# Side-chain replacements in an antibody Fv against SRP19

The target was the archaeal signal recognition particle 19 kDa protein (SRP19).

Target sequence: MSSKKPTVIYPEYFDVRLKRSEGRKVPASEAVKSPNIDELSIILSKLGCDFSISESRHPSNWASSKGCLKVNAQFSKTQLLHKLGAGLKELRKTN

Starting antibody Fv, numbered sequentially along each chain: VH: EVQLQQSGAELVKPGASVKLSCTASGFDIKKAFMHWVKQRPEQGLEWIGRIIPEYGIIRYDPKFQGKATITADTSSNSAYLQVSSLTSEDTAVYYCARSYVGQRDLPYWGQGTSVTVSS VL: DIQMTQTTSSLSASLGDRVTISCRASQDLDYKLNWYQQKPDGTVKLLIYYADKLQSGVPSRFSGSGSGTDYSLTISNLEQEDVATYFCQQSYGLAFTFGGGTKLEIK

Predicted complex (target, then binder):
Amino acid sequence: MSSKKPTVIYPEYFDVRLKRSEGRKVPASEAVKSPNIDELSIILSKLGCDFSISESRHPSNWASSKGCLKVNAQFSKTQLLHKLGAGLKELRKTN
Amino acid sequence: EVQLQQSGAELVKPGASVKLSCTASGFDIKKAFMHWVKQRPEQGLEWIGRIIPEYGIIRYDPKFQGKATITADTSSNSAYLQVSSLTSEDTAVYYCARSYVGQRDLPYWGQGTSVTVSS
Amino acid sequence: DIQMTQTTSSLSASLGDRVTISCRASQDLDYKLNWYQQKPDGTVKLLIYYADKLQSGVPSRFSGSGSGTDYSLTISNLEQEDVATYFCQQSYGLAFTFGGGTKLEIK
Repeated sequence: MSSKKPTVIYPEYFDVRLKRSEGRKVPASEAVKSPNIDELSIILSKLGCDFSISESRHPSNWASSKGCLKVNAQFSKTQLLHKLGAGLKELRKTN
Repeated sequence: EVQLQQSGAELVKPGASVKLSCTASGFDIKKAFMHWVKQRPEQGLEWIGRIIPEYGIIRYDPKFQGKATITADTSSNSAYLQVSSLTSEDTAVYYCARSYVGQRDLPYWGQGTSVTVSS
Repeated sequence: DIQMTQTTSSLSASLGDRVTISCRASQDLDYKLNWYQQKPDGTVKLLIYYADKLQSGVPSRFSGSGSGTDYSLTISNLEQEDVATYFCQQSYGLAFTFGGGTKLEIK
């Protein structure tokens, strides 16, 4: 059942400072300022997802070296985006 | 008080491997990211990589992929760096450092371990 | 790789002086730039994070500024204990990179 290609996740998907046209893919209520690969890796690990980190750049931010995550998950991309956004909000609440 | 205590100086031969240790006190390494940084004599600092000990997630700078191996042992509250196939280019001081979870600055550093590779 | 350049490798100044150390990145860092002090004995200390935020316990005579590709560390009212090498470090990319360092001496 896991024969589909990995879902590609960019940190920009969750950046509250970006417009949807600039690459944000979640509503502002599920976004944070300056999300990073390390935070997303923690959340994916908590979700039990297998993933790898890649140096591929987000298409709307060609000069960026932030990288991306290639995720092997049973979730749809939409479900994964929601879970990651919620996870980022929770992670930012820790002391 | 947060402290990172590193293992003692090493004198090693080319082609060998060395394993350096970094033991934390004042915090649990499961609540941190543990980093390694190399400094060659009279040169700048090079980030080697980091481990997230709670999840076992490791990232290396590509220059050190295959050269360095980072591990952690949460029961001894320690992180380790193994450097293999040693050459004169590996003669350096190696620092461990801690960042808070999800943070990307290094507020806490160990004292450094000097490794000398000589024939 | 994001290249970090500190064009001044060595700097000499007098007690009480105001000195500025520059750091240039090969791309926009979005303020993800930190400054470190390395004392002659090898001790390393974080001074400034996120371009201009002062780390706890660091004297207020240290300050950071800049944006985009150009960043600076300023030390006002230079003291003897400030003899050290100063490194910038970008935290934007997947791998961290450091500038080559600026060695500060007191004449």

All structures and binding outcomes here were predicted from modeled complexes, and none was measured.

## The heavy-chain CDR-H2 loop and the light-chain loops

The first trial, heavy-chain I57L, seemed to enhance predicted affinity greatly over the starting design. Isoleucine had rested against target S41, and leucine kept that contact while also reaching target F51. The two side chains are the same size, but leucine branches farther from the backbone, which probably gave it a better fit between the target's helix and strand. This variant became the reference, the design on which new trials were built and against which they were judged.

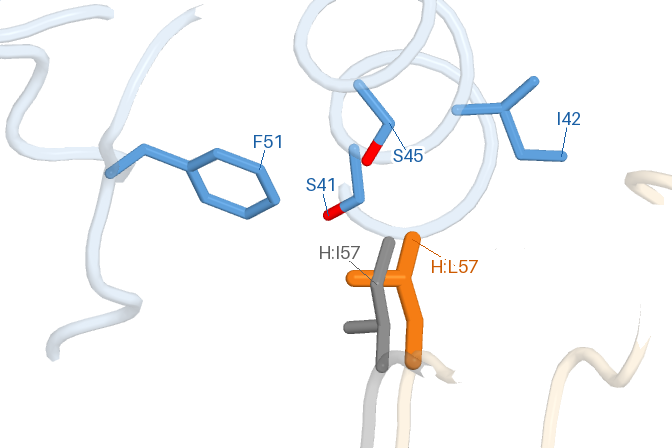
Heavy-chain I57L, with the old side chain in gray, the new one in orange, and target S41, I42, S45 and F51 in blue. In every panel, a dashed line is a polar contact in that particular model; some don't hold up in repeat predictions, and the text doesn't count them.

With light-chain D30G and L94P, the second variant was predicted to associate far less readily than the reference. Glycine gave up the salt bridge to target R17. Proline still lay against target K66 and G67, but lost leucine's contacts with I37, I53 and E55 and its backbone hydrogen bond to S65. New contacts elsewhere, including a hydrogen bond from light-chain Y50 to target R17, apparently could not compensate, and both replacements were dropped.

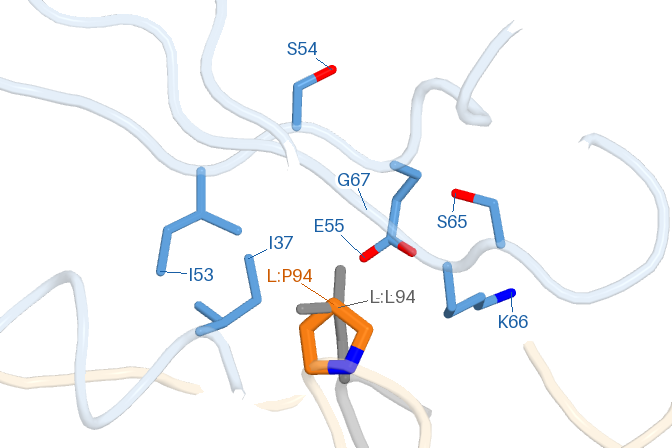
Light-chain L94P among target I37, I53, E55, S65, K66 and G67.

Heavy-chain Y55W and R59L came third, giving a likely poorer binder than the reference in the prediction. Tyrosine had stretched along target I42, S45 and K46, whereas the bulkier tryptophan missed I42. Leucine only grazed target I53, where arginine had made firm contact. Heavy-chain I52 also came away from target I42, and heavy-chain V101 from target N95, suggesting a generally looser fit. The reference stood.

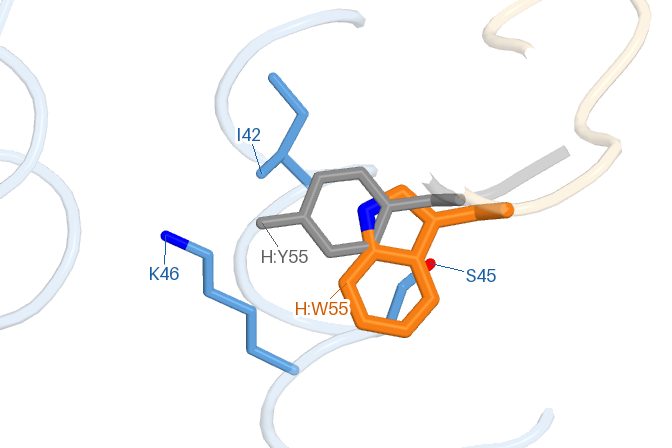
Heavy-chain Y55W beside target I42, S45 and K46.

The fourth trial, light-chain D30S with Y50R, appeared to diminish predicted affinity sharply and was discarded. The salt bridge to target R17 vanished again, as did the contacts of light-chain I2 and the L94 backbone with target S65. Tyrosine had brushed target R17, K33 and S34, but arginine found no stable partner there. Removing an acid and adding a base probably suited this positively charged patch poorly.

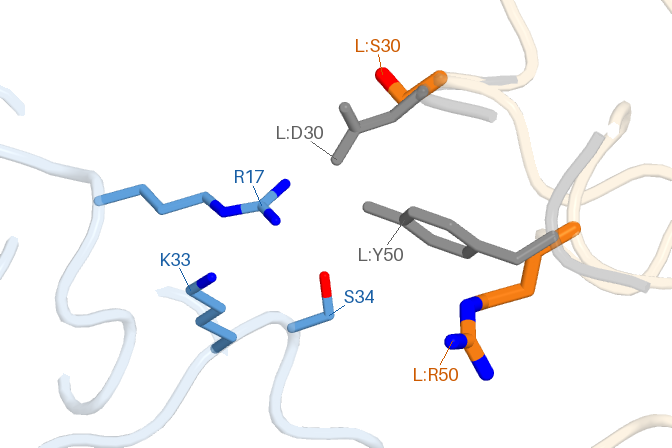
Light-chain D30S and Y50R near target R17, K33 and S34.

The fifth variant, carrying heavy-chain Y100N and light-chain K32E, was expected to bind more readily than the reference. Lysine had hydrogen-bonded to target S34 while sitting near the like charges of R17 and K66. Glutamate instead formed a salt bridge with K66, although light-chain I2 and the L94 backbone lost their hold on target S65. Heavy-chain position 100 had no lasting target contact before or after, so the charge reversal offered the clearer explanation, though it was never tested alone. Both replacements entered the reference.

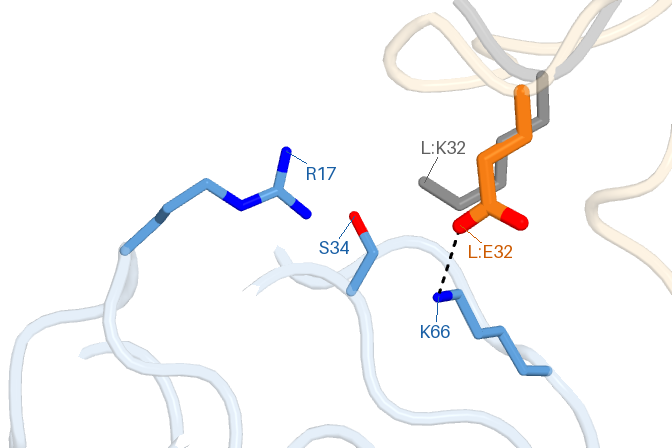
Light-chain K32E with target R17, S34 and K66.

## Along the target's D38 helix and S65 loop

Sixth came heavy-chain L57I and V101I, modeled as a probably weaker binder than the reference and not kept. The restored isoleucine at 57 only skimmed target S41, S45 and F51, where leucine had sat snugly against S41 and F51. Position 101 traded target N95 for I42, and heavy-chain Y55 lost target K46. The result agreed with the preference for leucine seen in the first trial.

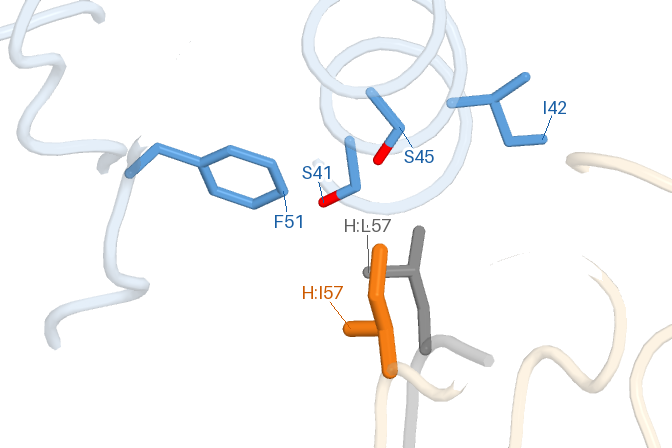
Heavy-chain L57I beside target S41, I42, S45 and F51.

In the seventh trial, heavy-chain R50Y with light-chain Y92H seemed to lower computed affinity. The new tyrosine touched and hydrogen-bonded to target D38, while the salt bridge passed to heavy-chain R59. On the light chain, Y92 had lain across target S64, S65 and K66, hydrogen-bonding to the serines' backbone, and the smaller histidine retained only K66. Thinner coverage of that loop was a plausible cost, and the reference was unchanged.

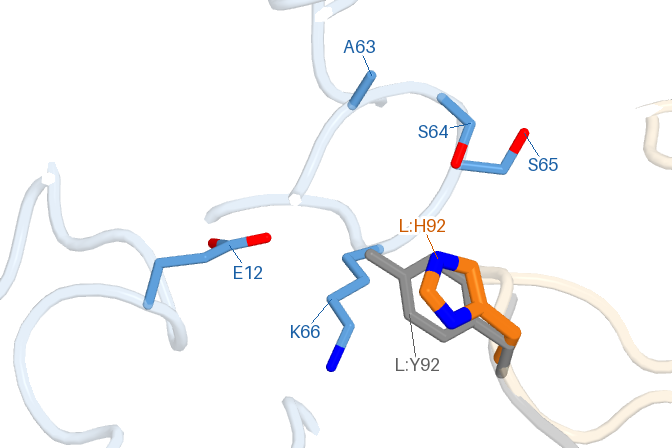
Light-chain Y92H near target E12, A63, S64, S65 and K66.

The eighth variant combined heavy-chain Y55M and R59L and was predicted to engage the target less readily than the reference. Methionine preserved tyrosine's contacts with target I42, S45 and K46, but leucine again scarcely reached I53. Despite light-chain gains at target S65, contacts slipped between heavy-chain I52 and target I42, heavy-chain V101 and target N95, and light-chain Y92 and target S64. This pair was also dropped. Its overlap with the third trial cast suspicion on R59L without isolating it.

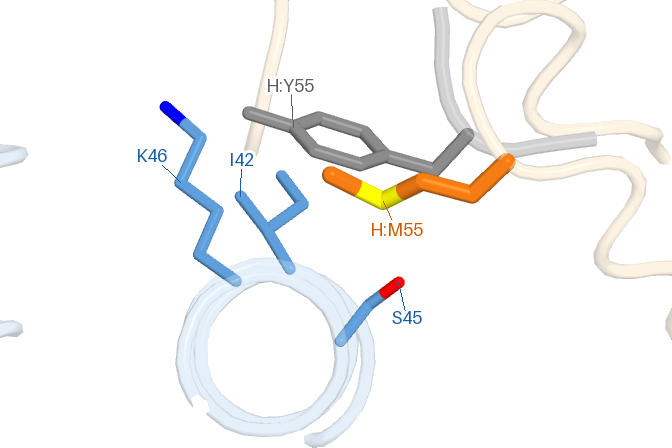
Heavy-chain Y55M alongside target I42, S45 and K46.

Heavy-chain R50K and light-chain D30E, the ninth trial, were computed to make a likely poorer binder than the reference. Lysine kept the salt bridge to target D38, and glutamate kept the one to target R17 while remaining near the like charge of D15. The light chain even gained contacts with target S65, so the contacts did not explain the decline. Neither replacement was retained.

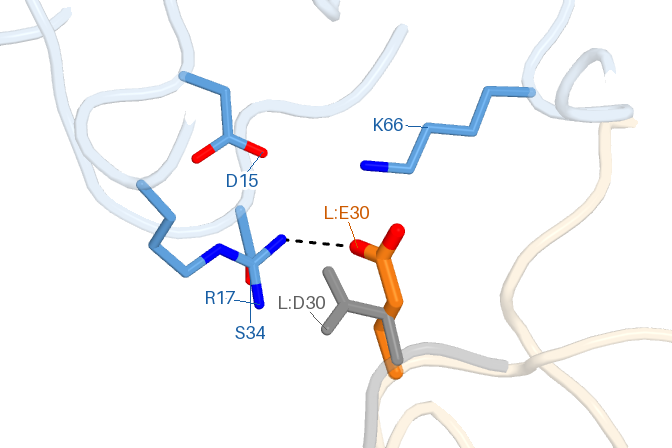
Light-chain D30E with target D15, R17, S34 and K66.

The tenth trial, heavy-chain I52V with G102Y, appeared to reduce predicted affinity and was set aside. Tyrosine maintained glycine's backbone hydrogen bond to target N36, added contacts with E39, R92 and N95, and hydrogen-bonded to the N95 backbone. However, heavy-chain V101 lost target N95, and the shorter valine at 52 hardly reached target I42. New contacts with polar side chains may have been worth less than the packing given up.

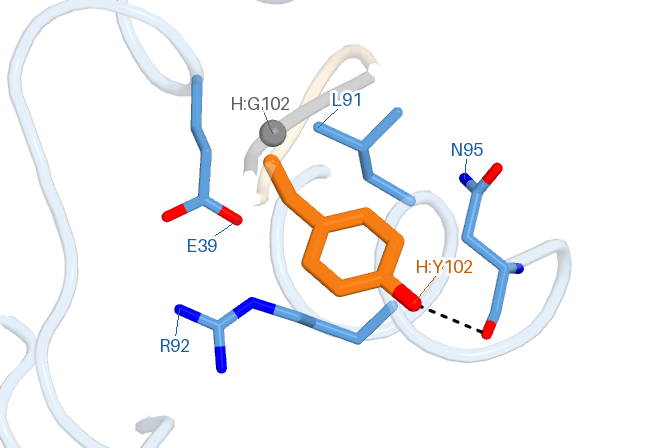
Heavy-chain G102Y among target E39, L91, R92 and N95.

With heavy-chain L57I and light-chain Y92L, the eleventh variant was expected to associate less readily than the reference. Isoleucine again loosened the fit at target S41 and F51. Leucine at 92, lacking tyrosine's ring and hydroxyl, held target K66 but let go of S64 and S65, and light-chain E32 lost its salt bridge to K66. Gains elsewhere, including a salt bridge from heavy-chain R59 to target E55, apparently fell short. Either replacement could have contributed, and neither was kept.

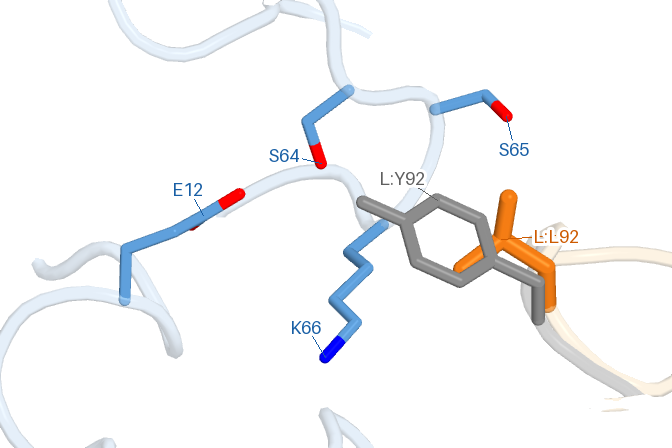
Light-chain Y92L near target E12, S64, S65 and K66.

Heavy-chain R50H and Y55F, tried twelfth, were predicted to be about on par with the reference, which stayed in place. Phenylalanine covered target I42, S45 and K46 as tyrosine had, suggesting that the hydroxyl was dispensable, although heavy-chain I52 lost I42. Histidine made only glancing contact with target D38, but heavy-chain R59 took over the salt bridge, which may have cushioned the loss. The same handover had occurred in the seventh trial, so it was no guarantee of an even result.

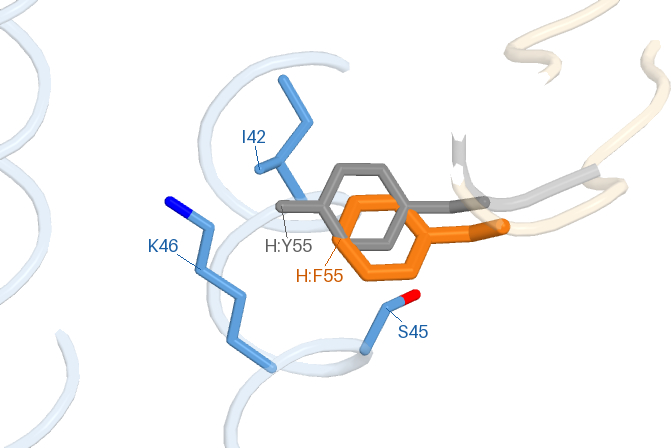
Heavy-chain Y55F against target I42, S45 and K46.

## CDR-H3, CDR-H2 and the rim of the interface

In the thirteenth trial, heavy-chain V101I with Q103K seemed to enhance modeled affinity, and both joined the reference. Isoleucine leaned on target N95 just as valine had, and position 103 had no persistent target partner in either form. The contacts therefore left the gain unexplained. V101I had also appeared in the less favorable sixth variant, so it could not be called beneficial on its own.

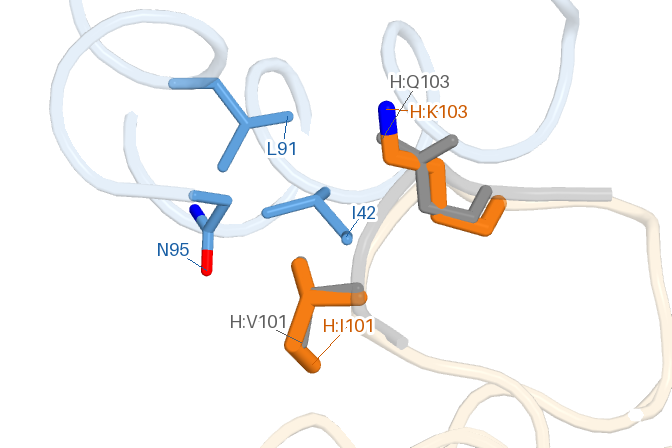
Heavy-chain V101I and Q103K with target I42, L91 and N95.

The fourteenth variant, heavy-chain G56N, was predicted to bind about as readily as the new reference. Although it lay between heavy-chain Y55 and L57, position 56 made no sustained contact with the target as either glycine or asparagine. The added amide presumably had little to act on, and it was not adopted.

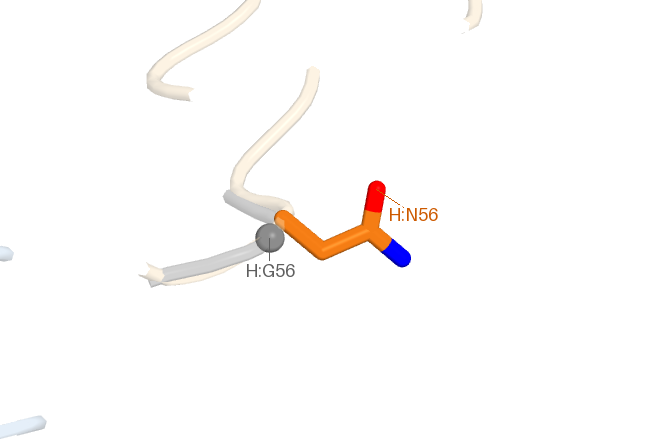
Heavy-chain G56N, with no target residue close enough to be drawn.

Fifteenth came heavy-chain R50K and I52E, a likely match for the reference in predicted binding. Lysine maintained the salt bridge to target D38, and glutamate still touched target I42, probably through its methylene groups. Heavy-chain L57 and I101 also closed in on I42, while heavy-chain G102 lost its hydrogen bond to target N36 and light-chain L94 left target K66 and G67. These gains and losses may have canceled out, and the reference remained.

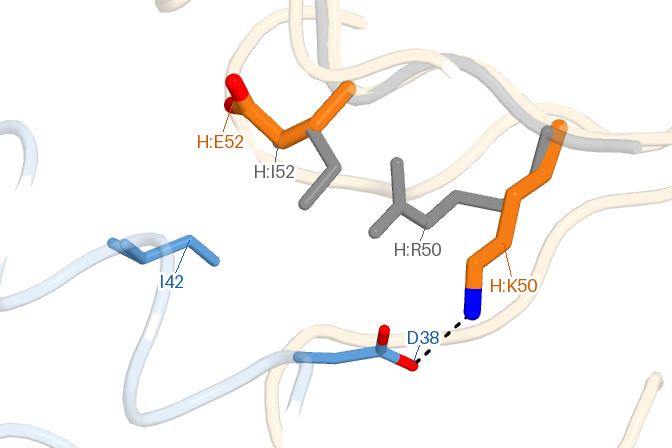
Heavy-chain I52E and R50K beside target D38 and I42.

The sixteenth trial, heavy-chain K30R, seemed to leave predicted affinity essentially intact. Neither lysine nor arginine engaged the target consistently from this CDR-H1 position. With the charge also unchanged, there was little reason to expect a difference, and the replacement was not carried forward.

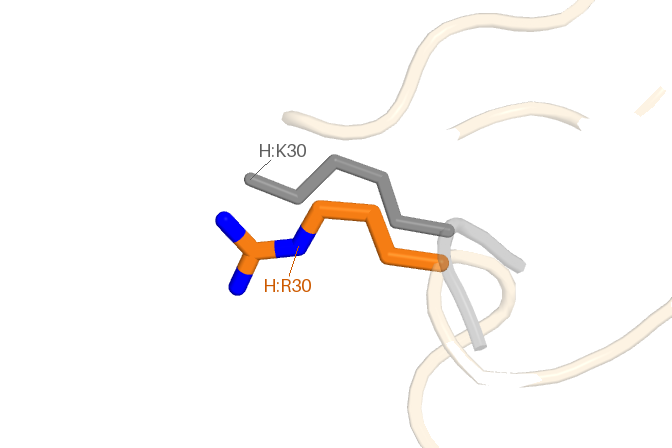
Heavy-chain K30R, with no target residue near enough to show.

The seventeenth variant paired heavy-chain K30R with light-chain A95S and was computed to associate about as readily as the reference. Neither position held a stable target contact before or after. Serine's hydroxyl apparently found no partner on the target, even next door to light-chain L94, and the reference was retained.

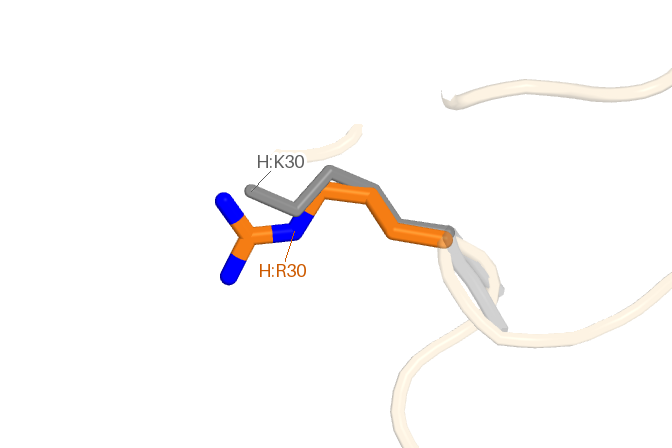
Heavy-chain K30R in the paired variant, with no target residue within drawing range.

## The whole interface

The best design overall came from the thirteenth trial and was predicted to bind far better than the start, with a confidently modeled interface. It carried heavy-chain I57L, Y100N, V101I and Q103K, together with light-chain K32E.

Final sequence: VH: EVQLQQSGAELVKPGASVKLSCTASGFDIKKAFMHWVKQRPEQGLEWIGRIIPEYGLIRYDPKFQGKATITADTSSNSAYLQVSSLTSEDTAVYYCARSNIGKRDLPYWGQGTSVTVSS VL: DIQMTQTTSSLSASLGDRVTISCRASQDLDYELNWYQQKPDGTVKLLIYYADKLQSGVPSRFSGSGSGTDYSLTISNLEQEDVATYFCQQSYGLAFTFGGGTKLEIK

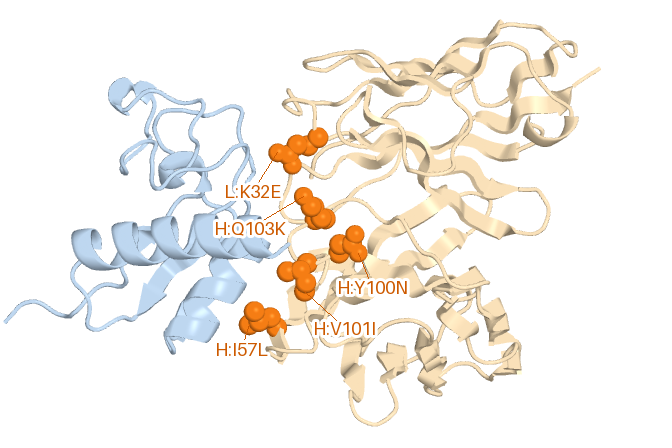
The whole final complex, with the target in pale blue, the binder in pale orange, and side chains that differ from the start as orange spheres.

Along the target helix, the predictions favored well-fitted nonpolar side chains. Heavy-chain F33, I52 and Y55 gathered around target I42, and leucine at heavy-chain 57 met target S41. That leucine was the only replacement shown to help on its own, although its contact with target F51 did not persist in the final model. Phenylalanine at heavy-chain 55 and glutamate at 52 were each tolerated within a pair. Target D38 took positive partners, heavy-chain R50 and R104, with some latitude at position 50. Nearby, heavy-chain R59 lay against target I53, the heavy-chain G102 backbone bonded to target N36, and heavy-chain I101 touched target N95.

On the light chain, the predictions favored acids facing the target's basic residues, with D30 opposite R17 and E32 opposite K66. They also favored tyrosine at light-chain 92 to cover target S64 through K66, and leucine at 94 to reach target I37 and I53.

The largest predicted losses came from pairs that removed the light-chain D30 acid while adding proline at light-chain 94 or arginine at light-chain 50. The models also disfavored every pair that restored isoleucine at heavy-chain 57, put leucine at heavy-chain 59 or shrank light-chain Y92, as well as heavy-chain I52V with G102Y and heavy-chain R50K with light-chain D30E. Because these replacements came in pairs, the warnings applied most firmly to the combinations tried.